# Side-chain substitutions in a minibinder against PilG

The target was the pilus assembly protein PilG from Halieaceae, possibly a single domain of the full protein.

Target sequence: MTEQAEDQDIAGVRVAIVDDAKTIRMMMSHTLKKMGCEVESAEDGYRALGLFRRFRPEIIFLDISMPGLDGYQTCSLIRHSEETRDIPVILLSSSDGIFDIARGQARGATAHVSKIPPDAVLRQLIHEHTRTSGVAA

The site comprised a helical stretch of the target (K22, T23, I24, M26, M27, H30, T31 and K34), the loop residues I116, P117 and P118, and the helical residue D119.

The starting design was a helical minibinder of 63 residues: QNYSLDELMERMSGEAMDFFIVAYHNGEAAFRAGVKLATPKDAKLLRQAYKEMLKQRAEEANQ

The two are predicted to dock like this:
Amino acid sequence: MTEQAEDQDIAGVRVAIVDDAKTIRMMMSHTLKKMGCEVESAEDGYRALGLFRRFRPEIIFLDISMPGLDGYQTCSLIRHSEETRDIPVILLSSSDGIFDIARGQARGATAHVSKIPPDAVLRQLIHEHTRTSGVAA
Amino acid sequence: QNYSLDELMERMSGEAMDFFIVAYHNGEAAFRAGVKLATPKDAKLLRQAYKEMLKQRAEEANQ
Repeated sequence: MTEQAEDQDIAGVRVAIVDDAKTIRMMMSHTLKKMGCEVESAEDGYRALGLFRRFRPEIIFLDISMPGLDGYQTCSLIRHSEETRDIPVILLSSSDGIFDIARGQARGATAHVSKIPPDAVLRQLIHEHTRTSGVAA
Repeated sequence: QNYSLDELMERMSGEAMDFFIVAYHNGEAAFRAGVKLATPKDAKLLRQAYKEMLKQRAEEANQ
């Protein structure tokens, strides 16, 4: 029975988290797994590209402030690969500046949120970008 | 003895992690509530982890 759980449930969604901070990866992984998601994480953009190929995430949470290859550069690489260009990318930031939002959009980001968003925000973002009704109302 | 925040979080049960995340978002009052509800083992981890988190925030503020 595909009852009420389907409308609000993100169980089984494959989520990738890319962030150099292990605390962020651990907290977000814990929260998302508790919501029923399949979760993998990577500590930098280079490792993330390999992860995307094998794990095939349906949505990516991507930290902006990574050393070396930052989140904007990583997002650009995601958009330049045929295998990943269409995956929703949610940028994670320690600040909510309007320039940060515009810059993310210019690099092809889907949305921009603070790090470790509240559970409701995570659920909404994932549902909206992976389980939106493709059937016109 | 001087475990990093990462090491402390690796030792947390799922319930301890829930309490820590709530404290992370809501501060000291939420931390105290979580410690009261946690098992003795989890409460110890929570106190150590919250202390390390505050220490990291204080170090970042001094830059």

Binding was never measured, and all structures and outcomes described here were computed predictions. A script chose the substitutions, and each variant was built on and compared with the incumbent, the best design up to that point. Substitutions always refer to the binder, and target residues are identified as such.

## The surfaces of binder helices 1 and 2

The M17E/D18H variant was predicted to bind the target worse than the starting design. It replaced a flexible nonpolar side chain on helix 2 with an acid, and the neighboring acid with histidine. Neither this variant nor the starting design could be placed reliably on the target, so contacts offered no explanation.

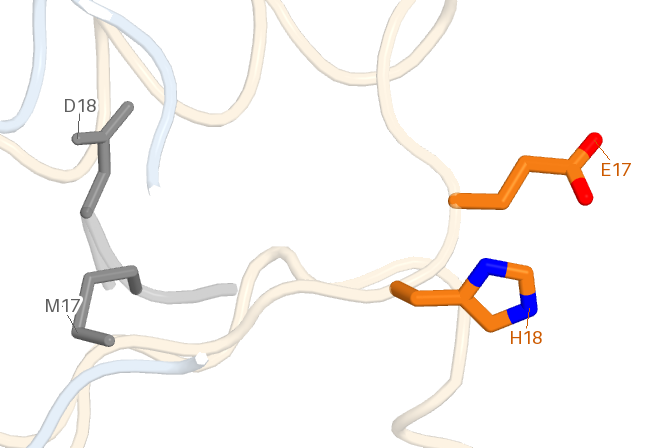
M17E/D18H, with the old binder laid onto the new pose, old side chains gray and new ones orange; target residues, blue in close-ups, were too distant to draw. In every panel, a dashed line is a polar contact in that particular model; the text follows the consensus of the predictions, so the two can differ.

With M9L/E10M/M17N, the binder was expected to bind less well. Helix 1 exchanged a methionine for leucine and lost a negative charge, while helix 2 received a short polar amide. The binding geometry remained uncertain, and the three effects could not be separated.

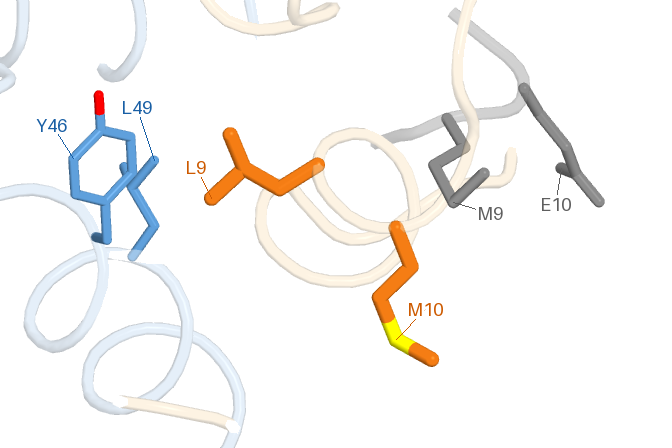
M9L and E10M near target Y46 and L49, with the old binder laid onto the new pose.

M17I/D18A yielded a binder with a weaker modelled grip than the incumbent. Isoleucine kept position 17 nonpolar but introduced β-branching, which helices generally accommodate less readily, and alanine removed the adjacent charge. No dependable complex emerged to show whether either mattered.

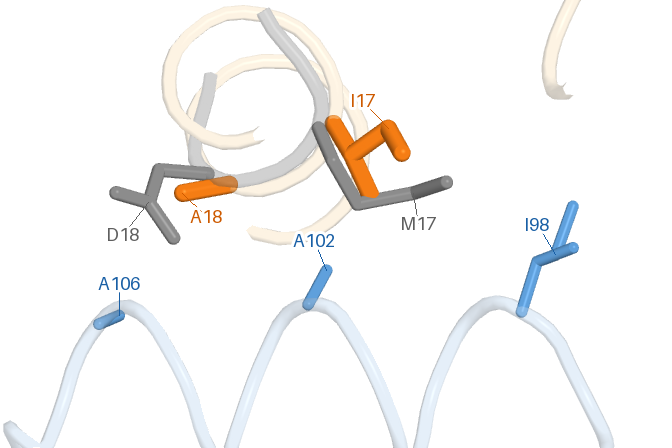
M17I/D18A near target I98, A102 and A106, with the old binder laid onto the new pose.

Introducing M9T/Y24M led to looser predicted binding. It put a small polar residue on helix 1 and removed an aromatic ring from helix 2. A loss of nonpolar surface was a possible cause, although there were no trustworthy contacts to support it.

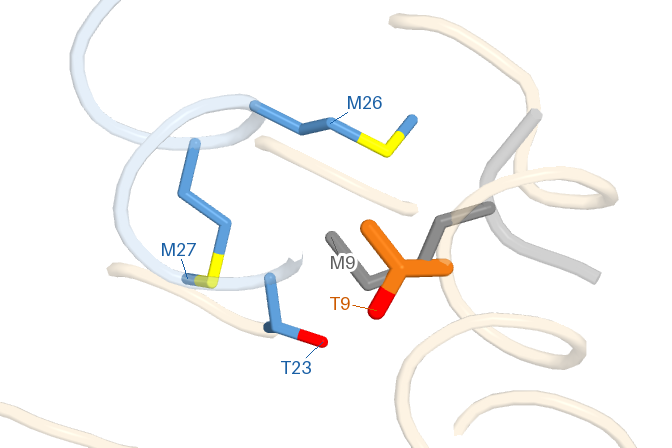
M9T with target T23, M26 and M27.

The E10D/I21E variant was computed to bind worse than the incumbent. The acid at binder position 10 became shorter, and a hydrophobic residue on helix 2 became charged. Carboxylates are costly to bury, but the binder's position was too uncertain to tell whether that applied.

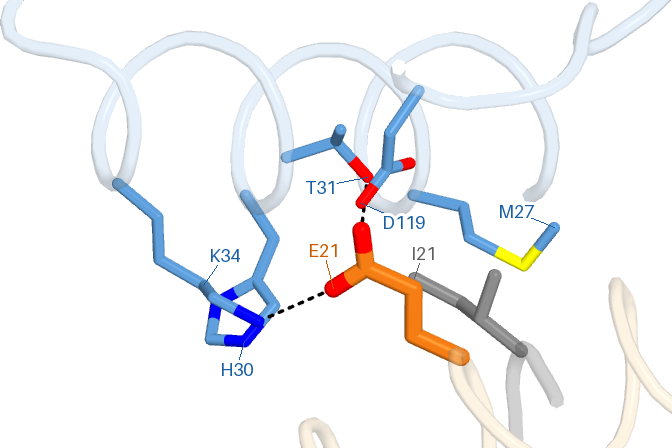
I21E with target M27, H30, T31, K34 and D119.

When D6G/E10Y/D18L was made, predicted binding declined. Three acidic side chains were removed together, and the glycine may also have destabilized helix 1. The variant again lacked a well-defined position on the target.

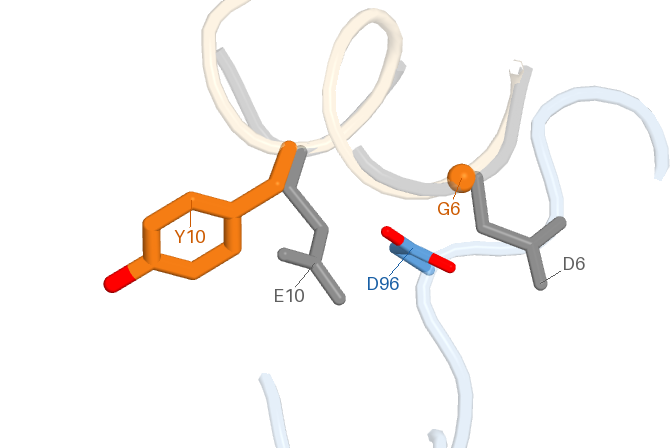
D6G and E10Y near target D96, with the old binder laid onto the new pose.

I21Q/Y24Q gave a binder expected to hold the target less firmly. Two large, mostly nonpolar residues one turn apart on helix 2 became glutamines. This plausibly erased a hydrophobic patch, an inference from chemistry alone because the interface was unresolved.

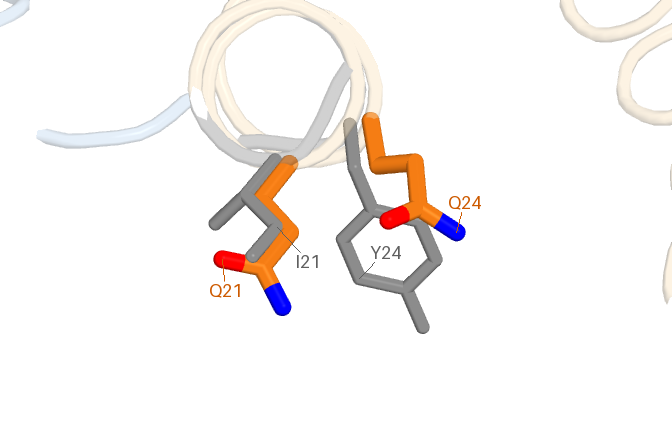
I21Q/Y24Q, with the old binder laid onto the new pose and no target residue near enough to draw.

With M17L/D18Q introduced, modelled binding loosened. Both changes were mild, since leucine preserved nonpolar character and glutamine preserved hydrogen bonding without the charge. No reliable contacts were available to account for the decline.

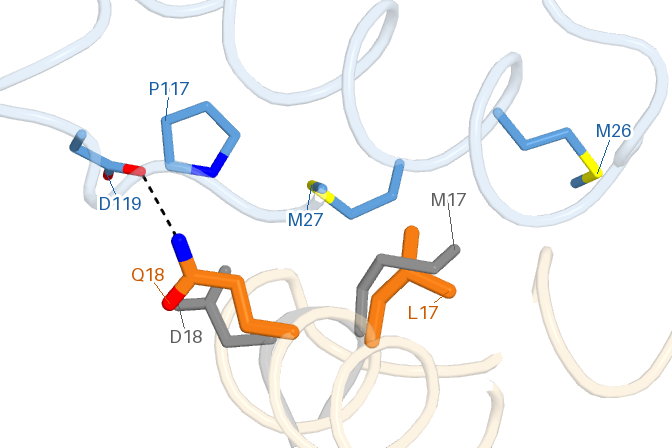
M17L/D18Q near target M26, M27, P117 and D119, with the old binder laid onto the new pose.

The D6L/D18Y variant was predicted to bind more weakly. It replaced an aspartate on each of helices 1 and 2 with a bulkier, uncharged residue, and the added hydrophobic surface did not settle the binder onto a site. The starting design remained the incumbent.

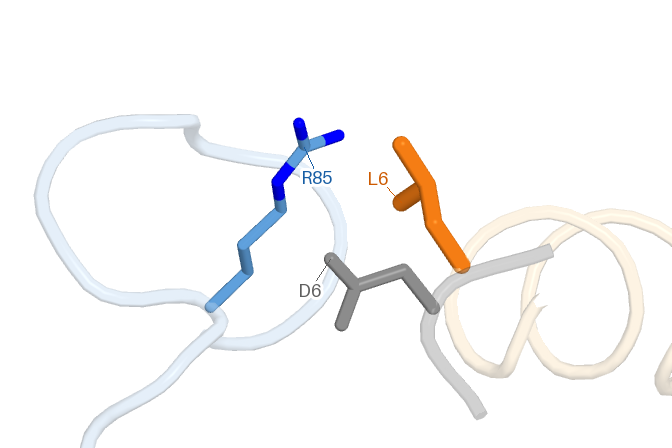
D6L near target R85, with the old binder laid onto the new pose.

## Binder helices 2 and 3

With F19A/L37K, the binder was expected to bind better, and this variant became the incumbent. The complex could now be modelled with confidence, yet neither A19 on helix 2 nor K37 on helix 3 touched the target consistently. Direct contacts therefore did not explain the gain. Removing two large hydrophobic side chains may have changed how the binder's helices packed, or eliminated a competing sticky surface, but neither substitution was tested alone.

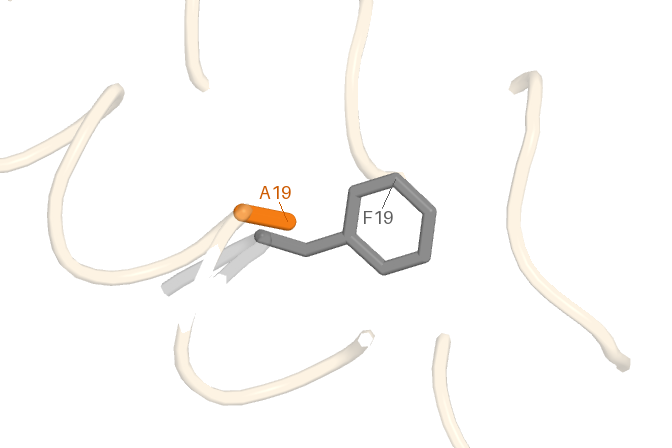
F19A, with no target residue near enough to draw.

D18Y/I21S yielded a binder with a far weaker predicted grip than the new incumbent. Binder D18 had formed a hydrogen bond to target H30 and a salt bridge with target K34, while binder I21 had rested against target M27. Tyrosine could not supply the negative charge, and serine offered little surface to a methionine. Either loss could have explained why the variant no longer had a credible placement.

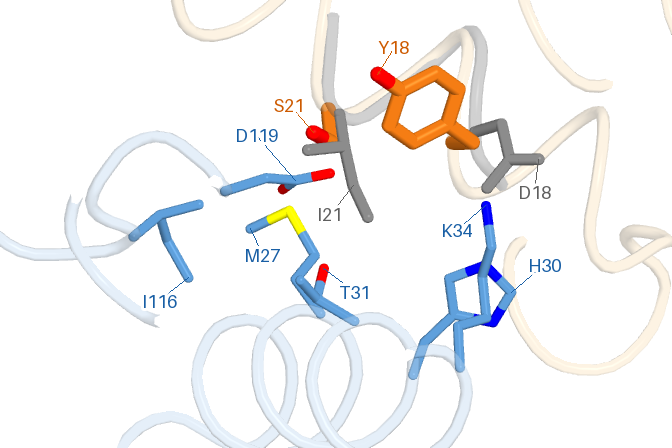
D18Y/I21S with target M27, H30, T31, K34, I116 and D119, the variant laid onto the earlier design's pose.

## Opposite target T23, M26 and M27

Introducing M9L/I21L produced tighter predicted binding, and both substitutions were carried forward. Binder M9 had contacted target T23, M26 and M27, whereas L9 lay against the two methionines only. Binder L21 retained the contact with target M27, and binder D6 gained one with target M26.

Leucine is less flexible than methionine and favors helices more than isoleucine does, so either change might have steadied the nonpolar interface. M9L had also appeared in the unfavorable M9L/E10M/M17N variant, but with different partners and on a different background, so its individual contribution remained unknown.

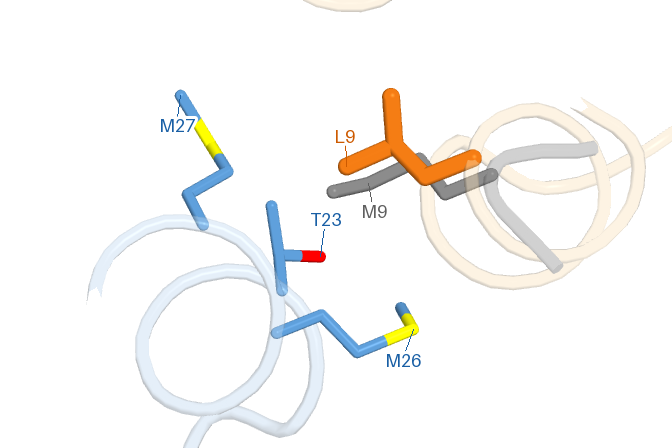
M9L with target T23, M26 and M27.

The L5I/D6Y variant was computed to bind far worse. In the incumbent, binder L5 lay against target T23, and binder D6 contacted target K22 and M26 while hydrogen bonding to both the backbone and the side chain of target T23. After the substitutions, no binding mode could be assigned with confidence. A bulky tyrosine was unlikely to reproduce the close polar fit of aspartate, although the altered branching at position 5 may also have contributed.

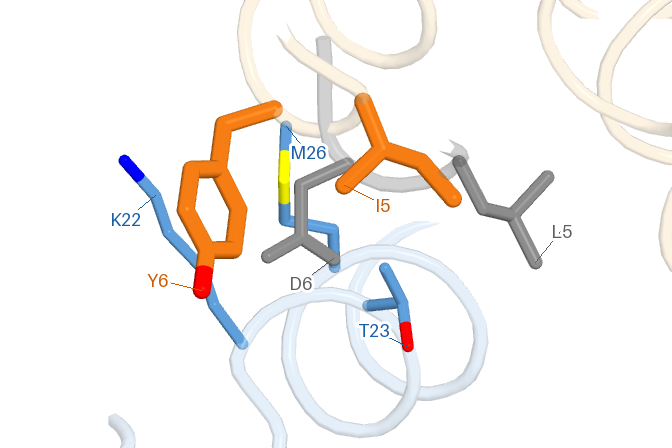
L5I/D6Y with target K22, T23 and M26.

## Around target I116 to D119

When L21I/H25R/A33E was made, the binder was predicted to bind far better, and it replaced the incumbent. Binder H25 had simply rested against target I116, P117 and P118. R25 kept contact with both prolines, donated hydrogen bonds to the backbone of target I116 and P117, and formed a salt bridge with target D119. Arginine suits such a site because its long chain can lie along proline rings while its charged tip reaches carbonyl oxygens and a carboxylate.

The restored binder I21 touched target H30 as well as M27, and binder E33 on helix 3 made no persistent contact. Elsewhere, binder D6 lost its contact with target M26, and binder L9 lost its contact with target M27. The polar network of R25 was the most plausible source of the gain, but no variant isolated it.

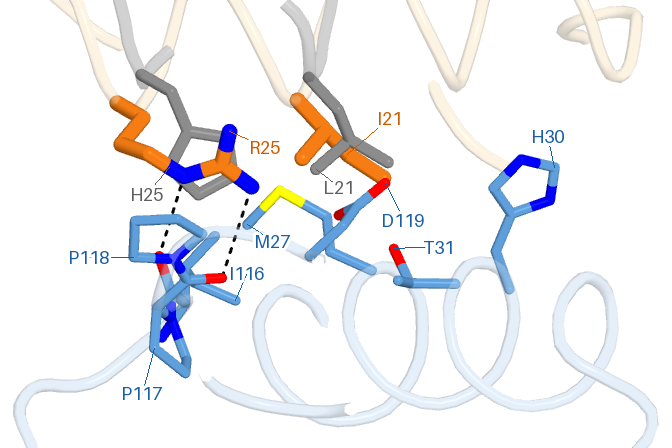
H25R and L21I with target M27, H30, T31, I116, P117, P118 and D119.

D18Y/R25M gave a binder expected to grip the target far less firmly, and its position on the target became indeterminate. Methionine offered length but neither the charge nor the hydrogen bond donors with which R25 had engaged the target loop and D119. Tyrosine simultaneously removed the carboxylate that had paired with target H30 and K34. The result was consistent with the loss of polar anchors, without showing which mattered more.

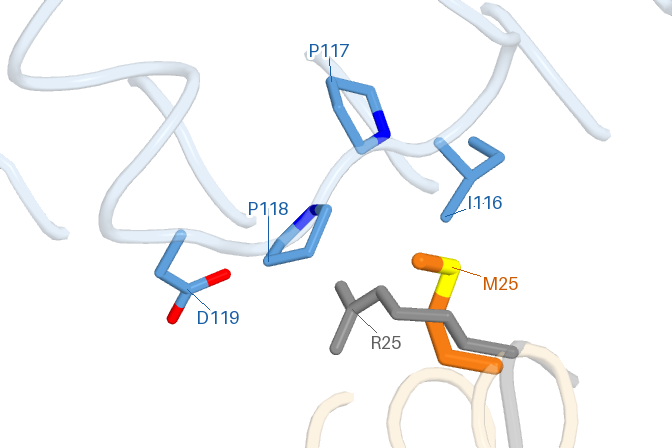
R25M with target I116, P117, P118 and D119, the variant laid onto the earlier design's pose.

## Opposite target K22 and K34

Introducing E10K/D18G resulted in looser modelled binding, and the incumbent was retained. Binder E10 had formed a salt bridge with target K22, whereas K10 brought a like charge close to it, though contact with target M26 persisted. Binder G18 only grazed target H30, giving up the hydrogen bond there and the salt bridge with target K34. Binder D6 now paired with target K22 but lost its hydrogen bonds to target T23. Charge repulsion, lost polar bonds and a glycine within helix 2 could each have contributed.

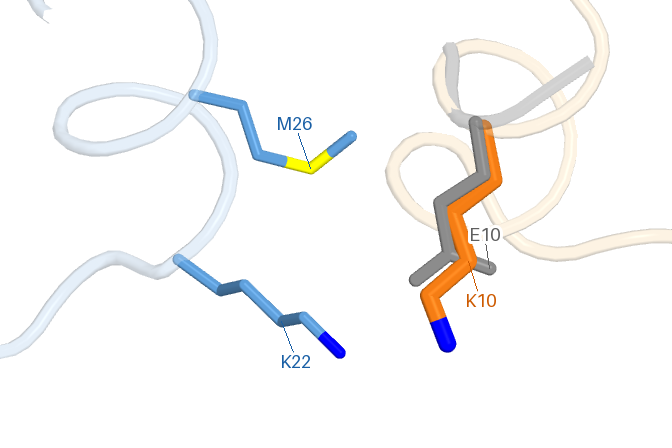
E10K with target K22 and M26.

## The interface as a whole

The best design overall was the L21I/H25R/A33E variant: QNYSLDELLERMSGEAMDAFIVAYRNGEAAFREGVKKATPKDAKLLRQAYKEMLKQRAEEANQ

It differed from the start by M9L/F19A/H25R/A33E/L37K, position 21 having returned to isoleucine. Its interface was modelled with confidence, and its predicted binding was far better than that of the starting design.

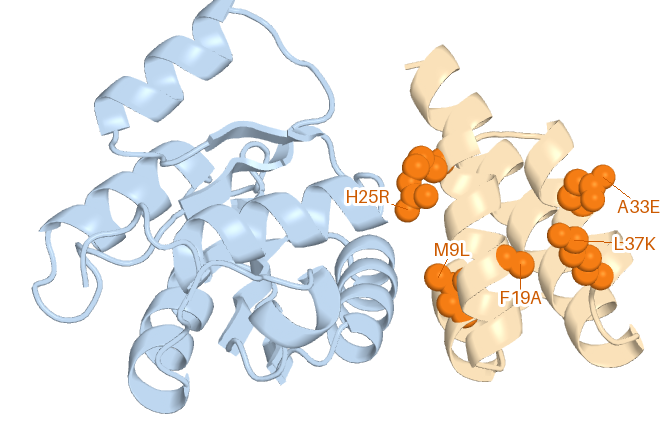
The final complex, with the target pale blue, the binder pale orange and the side chains that differ from the start as orange spheres.

The predictions favored a nonpolar center bordered by matched polar groups. On binder helix 1, the aliphatic L5 and L9 covered target T23, with L9 also reaching target M26. On helix 2, the hydrophobic F20, I21 and Y24 gathered around target M27, M17 and I21 met target H30, and Y24 extended to target I116. At the edges, the favored binder residues were a short acid at position 6 for target T23, an acid at 10 for target K22, an aspartate at 18 for target H30 and K34, and an arginine at 25 for the target's loop backbone and D119. Alanine at 19 and charged residues at 33 and 37 accompanied the gains without steadily touching the target.

Because every variant combined substitutions, these preferences were inferences. On that basis, the predictions argued against replacing the binder's interface acids with bulky residues, glycine or lysine, against making its hydrophobic center polar, and against removing the charged hydrogen bond donor at position 25.